Interviewer: The target is a polymerase nucleotidyl transferase domain-containing protein from Campylobacterota: MKDLFLLNTLKTLKPLLQKDGFIIDGVFGSYARDENTLQSDVDILYHLDDIFYSKYVGFTGFKKLDEIKKTISDSLGKKIDLAPKNNLSKTAQKYILSEVVYV

The starting nanobody is: QVQLQESGGGLVQPGGSLRLSCAASGLTSSDYEIGWFRQAPGKEREFVAMIVLSDGSTDYADSVKGRFTISRDNGKNTVYLQMDSLKPEDTAVYYCAALNRSSYRYPLEGGADSWGQGTQVTVSS

Predicted complex (target, then binder):
Amino acid sequence: MKDLFLLNTLKTLKPLLQKDGFIIDGVFGSYARDENTLQSDVDILYHLDDIFYSKYVGFTGFKKLDEIKKTISDSLGKKIDLAPKNNLSKTAQKYILSEVVYV
Amino acid sequence: QVQLQESGGGLVQPGGSLRLSCAASGLTSSDYEIGWFRQAPGKEREFVAMIVLSDGSTDYADSVKGRFTISRDNGKNTVYLQMDSLKPEDTAVYYCAALNRSSYRYPLEGGADSWGQGTQVTVSS
Repeated sequence: MKDLFLLNTLKTLKPLLQKDGFIIDGVFGSYARDENTLQSDVDILYHLDDIFYSKYVGFTGFKKLDEIKKTISDSLGKKIDLAPKNNLSKTAQKYILSEVVYV
Repeated sequence: QVQLQESGGGLVQPGGSLRLSCAASGLTSSDYEIGWFRQAPGKEREFVAMIVLSDGSTDYADSVKGRFTISRDNGKNTVYLQMDSLKPEDTAVYYCAALNRSSYRYPLEGGADSWGQGTQVTVSS
């Protein structure tokens, strides 16, 4: 992956979001393969730890994820897609993990 | 078997008001949350508001705070979303959803326990 702005922005966000139990794992898709265009969405792999589940019970978790998505999207100036590592189909997990660039 | 039915959607001018209703049946206890979500064309579904049925506590997305109020009917399993000061960006299909808090199911992996069919809200001049 050659997009240094994307990489550095995610590295800056990672410890901030980790305080809420949202763990950025990496980037996959066109940005990871250096096949992105100006219109490509940024595909981000993440997982949640026990801190998140303890802080955001029930539908409040959906609210928090919406806020996190907006925070990342605003910081990057790009549309993003979030993929939860622990909720992938076996097929999706195989393809995503083969190309992910960890942050 | 929780079943949810939304109503009250429609066309309204900017600055107008609508009240959505979510009629719930099949609730086995008072240990549920009822939430409102919305999905605009070409966008992902997003959280709007929620109420915990056991204690009445509420939460709201920042984009609707101060304009929307979630409430419930006393003695009935109907939840309302009062939407005031409506903006064109509030245009969406609005869904209600139920979550059984006693199961500790977190919705990321399976979503809510039950979803309604949705009601269209259009804010347009």

Designer: All structures and binding effects here are computed, and would need confirming by experiment.

Interviewer: What do Ser30Asp, Ala98Tyr and Glu109Val do for the nanobody?

Designer: Ser30 in CDR1 has no lasting contact; in CDR3, Ala98 grazes target Phe59 and Glu109 meets target Asn87. The design ranks higher and becomes the baseline. Only position 109 changes partner, to target Tyr53, whose ring may suit nonpolar valine, though no substitution is isolated.

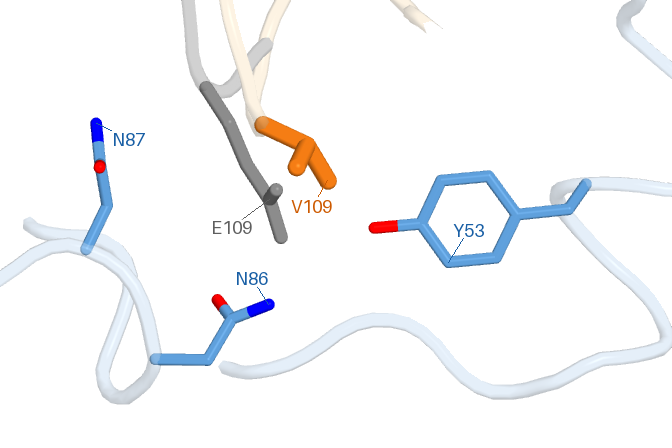
Glu109Val near target Tyr53 and Asn87, with the old side chain gray, the new orange and the target blue. These views use one predicted model apiece and draw its polar contacts as dashes; only those that persist from model to model count as bonds in the text.

Interviewer: And Glu33Lys, Tyr106Asn and Leu108Ile?

Designer: Glu33 in CDR1 hydrogen-bonds to target Phe59's backbone, while CDR3's Tyr106 and Leu108 rest on target Tyr53 and Leu65, respectively. Predicted binding is far weaker, with no reliable pose. Lysine cannot accept a hydrogen bond as glutamate does, which may contribute.

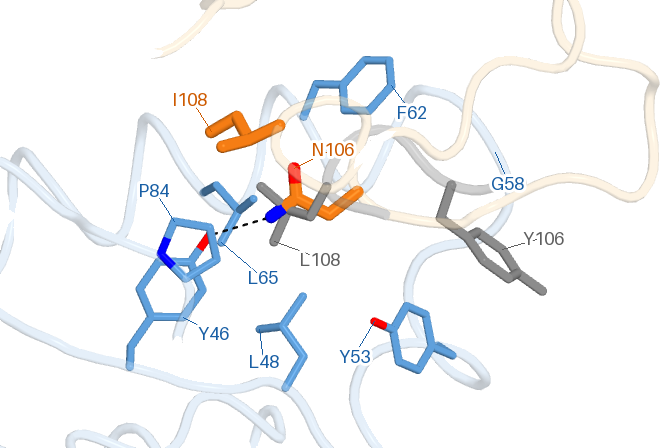
Leu108Ile and Tyr106Asn near target Tyr53 and Leu65.

Interviewer: What about Ile34Ser with Val109Thr?

Designer: Ile34 in CDR1 brushes target Phe59, and Val109 lies against target Tyr53. This ranks lower. Ser34 keeps its light touch, but Thr109 loses the ring, perhaps because a hydroxyl replaces a methyl group.

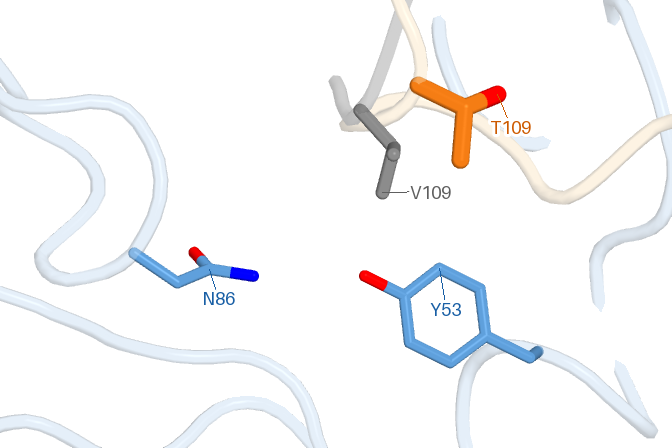
Val109Thr beside target Tyr53 and Asn86.

Interviewer: How do Tyr98Ala, Tyr104Trp and Tyr106Gln fare?

Designer: In CDR3, Tyr98 skims target Phe59, Tyr104 has no regular partner, and Tyr106 contacts target Tyr53. The combination is predicted to be neutral, so the baseline stays. Trp104 reaches target Gly58 while the other contacts persist; small effects may cancel.

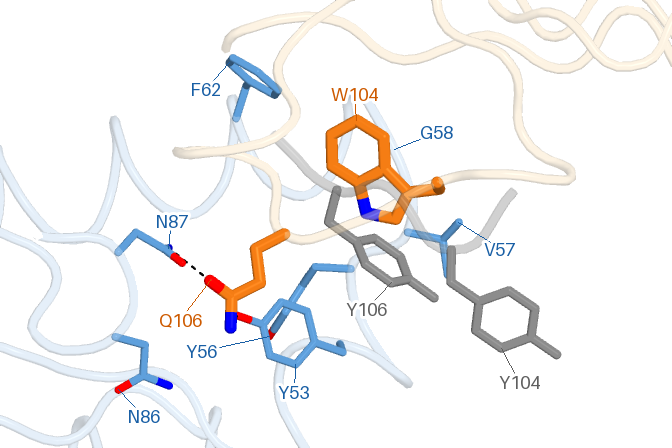
Tyr106Gln and Tyr104Trp near target Tyr53 and Gly58.

Interviewer: And Ile34Glu, Asp59Tyr and Leu99Phe?

Designer: Ile34 grazes target Phe59, CDR2's Asp59 forms a salt bridge with target Lys63, and CDR3's Leu99 covers target Gly58 and Phe59. The design ranks far lower and cannot be placed confidently. Losing the charge pair is one plausible cause.

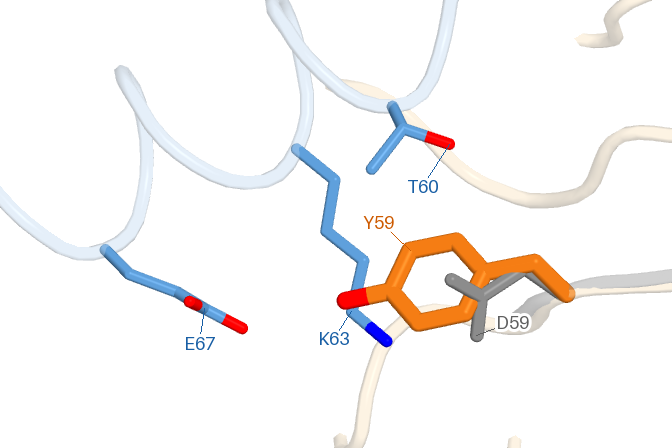
Asp59Tyr overlaid on the baseline pose near target Lys63.

Interviewer: What happens with Tyr98Lys and Tyr106His?

Designer: Tyr98 lightly touches target Phe59, and Tyr106 leans on target Tyr53. The pair is predicted to strengthen binding and joins the baseline. Both contacts remain, and His106 adds a hydrogen bond to target Tyr56's backbone. A ring that both packs and bonds may explain the gain, although Lys98 could contribute.

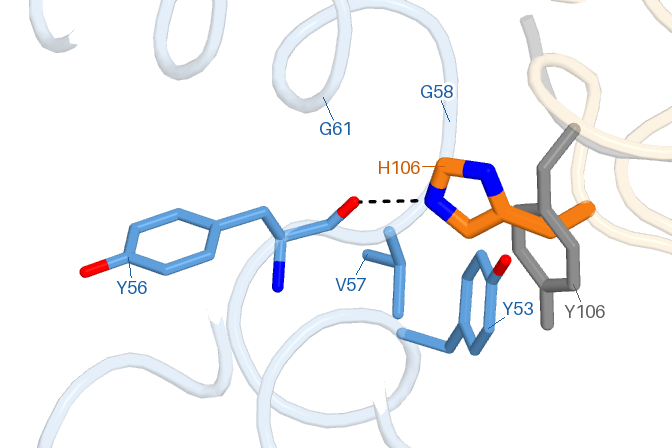
Tyr106His beside target Tyr53 and Tyr56.

Interviewer: What of Asp59Ser, Leu99Phe and Leu108Glu?

Designer: Asp59 pairs with target Lys63, Leu99 covers target Gly58 and Phe59, and Leu108 now nestles among target Phe52, Gly61, Phe62 and Leu65. This comes out far behind in the prediction, without a dependable pose. Breaking a salt bridge and putting charge into a hydrophobic patch are probably both costly.

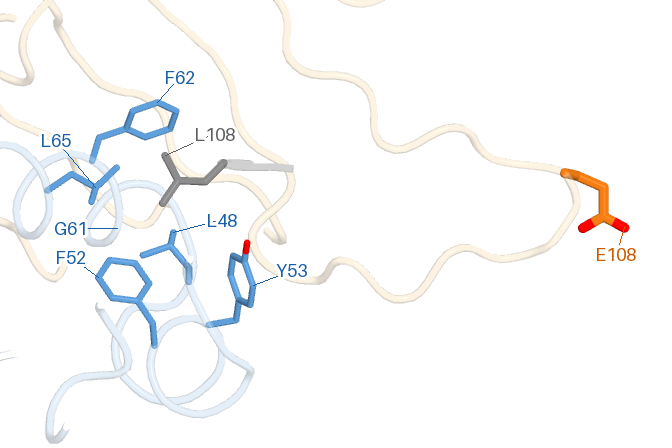
Leu108Glu overlaid on the baseline pose near target Phe52, Phe62 and Leu65.

Interviewer: And Tyr104Trp with His106Gln?

Designer: Tyr104 lacks a steady partner, while His106 engages target Tyr53 and Tyr56. The design ranks much lower. Neither new residue holds the target, and binder Val109 moves from target Tyr53 to Pro84 and Asn87, suggesting that CDR3 shifts. Both new residues appear in the neutral design, but here histidine's hydrogen bond is given up.

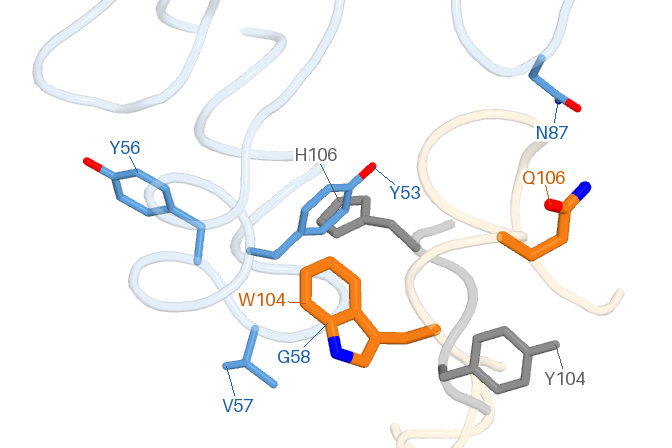
His106Gln and Tyr104Trp near target Tyr53 and Tyr56, with the baseline overlaid on the new pose.

Interviewer: How about Ile34Val and Asp59Phe?

Designer: Ile34 skims target Phe59, and Asp59 sits against target Thr60 and Lys63. The pair is predicted to be strongly deleterious. No convincing pose emerges, possibly because phenylalanine cannot replace the salt bridge.

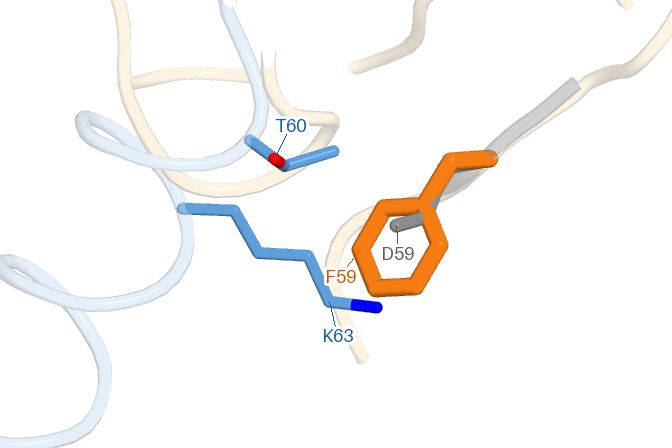
Asp59Phe overlaid on the baseline pose near target Thr60 and Lys63.

Interviewer: And Asp59Val, Pro107Trp and Leu108Ile?

Designer: Asp59 pairs with target Lys63, CDR3's Pro107 lies on target Gly58 and Phe62, and Leu108 fills the hydrophobic patch. Predicted binding weakens sharply. The pose is uncertain, so lost charge and altered loop shape both remain candidates.

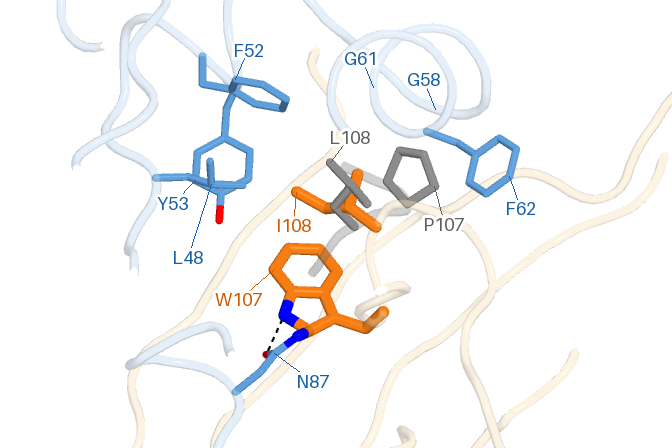
Leu108Ile and Pro107Trp near target Phe52, Gly58 and Phe62.

Interviewer: What do His106Gln and Ala112Leu do?

Designer: His106 holds target Tyr53 and Tyr56, and CDR3's Ala112 touches target Phe59. This ranks lower. Leu112 additionally reaches target Phe62, and binder Arg105 gains a salt bridge to target Asp50, but Gln106 only brushes target Asn87. The new contacts apparently do not repay the losses.

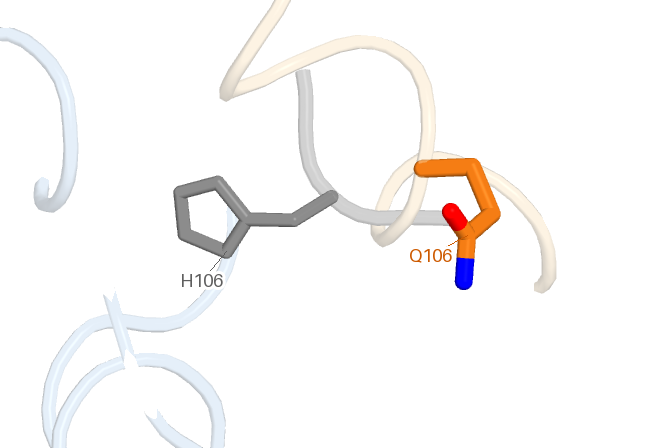
His106Gln, with the baseline overlaid on the new pose.

Interviewer: What about Glu33Leu, Asp59Ser and Leu99Val?

Designer: Glu33 bonds to target Phe59's backbone, Asp59 pairs with target Lys63, and Leu99 covers target Gly58 and Phe59. The design is predicted to bind far more weakly, with no trustworthy pose. Removing both carboxylates probably costs polar anchors, and valine has less reach than leucine.

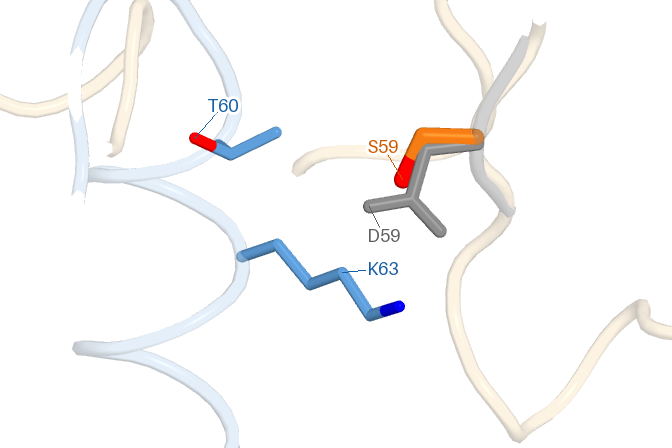
Asp59Ser overlaid on the baseline pose near target Thr60 and Lys63.

Interviewer: And Ala97Ile with Lys98Tyr?

Designer: Ala97 in CDR3 sits against target Phe59, which Lys98 only grazes. The design ranks far lower, and its placement is unresolved. Since an earlier baseline accommodates Tyr98, crowding by isoleucine seems the likelier cause.

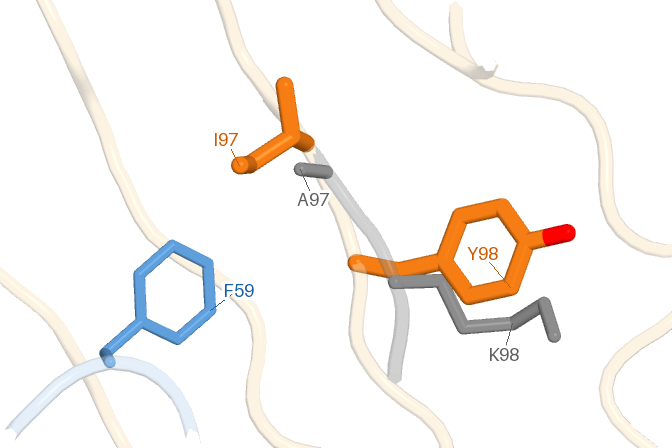
Ala97Ile and Lys98Tyr beside target Phe59.

Interviewer: How do Lys98Glu, His106Tyr and Leu108Tyr fare?

Designer: Lys98 skims target Phe59, His106 engages target Tyr53 and Tyr56, and Leu108 occupies the hydrophobic patch. This falls far behind in the prediction. Glu98 and Tyr106 keep their partners, except for the bond to target Tyr56. Tyr108 leaves the patch for target Asn87, perhaps being too large to fit.

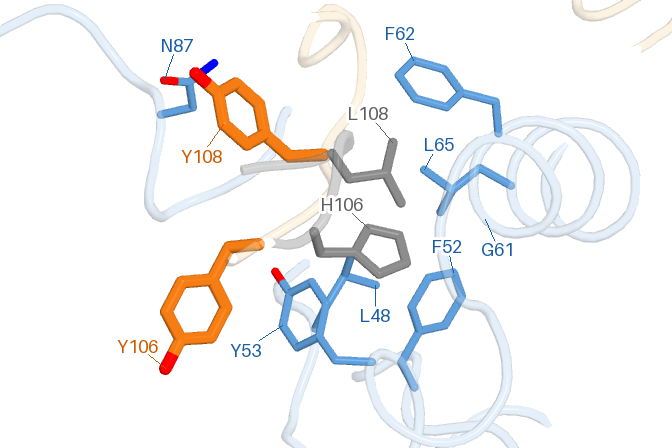
Leu108Tyr and His106Tyr near target Tyr53, Phe62 and Asn87.

Interviewer: And Asp59Phe, Pro107Ala and Leu108Tyr?

Designer: Asp59 pairs with target Lys63, while Pro107 and Leu108 both contact target Phe62. Together the substitutions are predicted to weaken binding greatly. No reliable pose shows why, though charge pairing, loop stiffness and fit could all suffer.

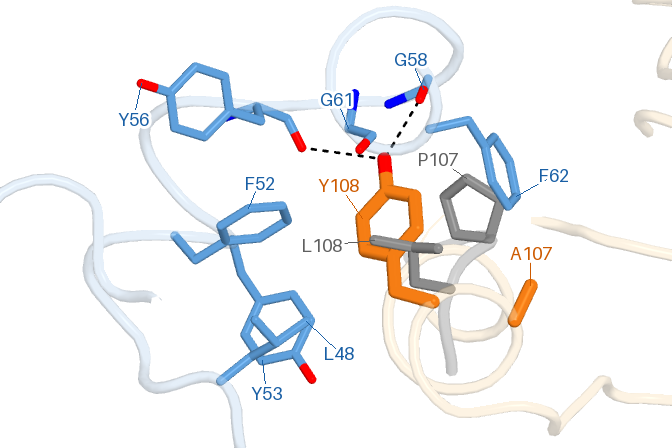
Leu108Tyr and Pro107Ala near target Phe52, Gly58 and Phe62.

Interviewer: What of Gly35Arg with Asp59Gly?

Designer: Gly35 in CDR1 just reaches target Phe59, and Asp59 meets target Thr60 and Lys63. The design ranks much lower and lacks a credible pose. The salt-bridging side chain is gone, and arginine may find no room.

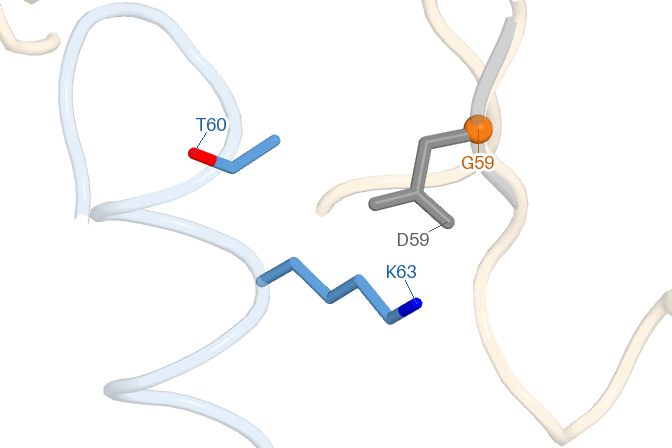
Asp59Gly overlaid on the baseline pose near target Thr60 and Lys63.

Interviewer: And His106Arg with Pro107His?

Designer: His106 holds target Tyr53 and Tyr56, and Pro107 rests on target Gly58 and Phe62. The pair is predicted to be highly deleterious. Arg106 has no lasting contact, His107 merely brushes target Phe62, and binder Tyr104 takes over target Tyr53, suggesting an unfavorable loop rearrangement.

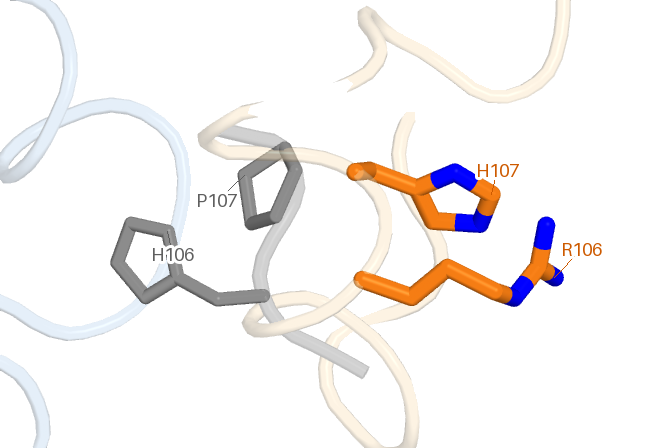
His106Arg and Pro107His, with the baseline overlaid on the new pose.

Interviewer: Which design ranks highest overall?

Designer: The one carrying Ser30Asp, Ala98Lys, Tyr106His and Glu109Val, which has a confidently modelled interface and is predicted to bind far more tightly than the start: QVQLQESGGGLVQPGGSLRLSCAASGLTSDDYEIGWFRQAPGKEREFVAMIVLSDGSTDYADSVKGRFTISRDNGKNTVYLQMDSLKPEDTAVYYCAKLNRSSYRHPLVGGADSWGQGTQVTVSS

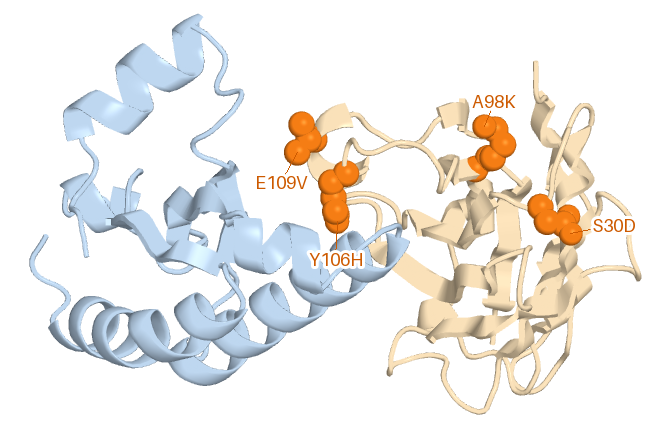
The final complex, with the target pale blue, the binder pale orange and substituted side chains as orange spheres.

Interviewer: What does this target want from a binder?

Designer: The predictions favor a close hydrophobic fit around target Phe59, supplied by binder Phe37, Phe47, Met50, Ala97, Leu99 and Ala112. They also favor binder Pro107 and Leu108 against target Phe62, nonpolar Val109 on target Tyr53, and a hydrogen-bonding ring at binder position 106. The binder's acidic Glu33 and Asp59 appear to anchor it to the target's Phe59 backbone and Lys63.

Every design replacing binder Asp59, Pro107 or Leu108 ranks far lower, as do those adding bulk at binder position 35 or 97, so these changes look best avoided. Because the substitutions always come in groups, each single-position preference remains an inference.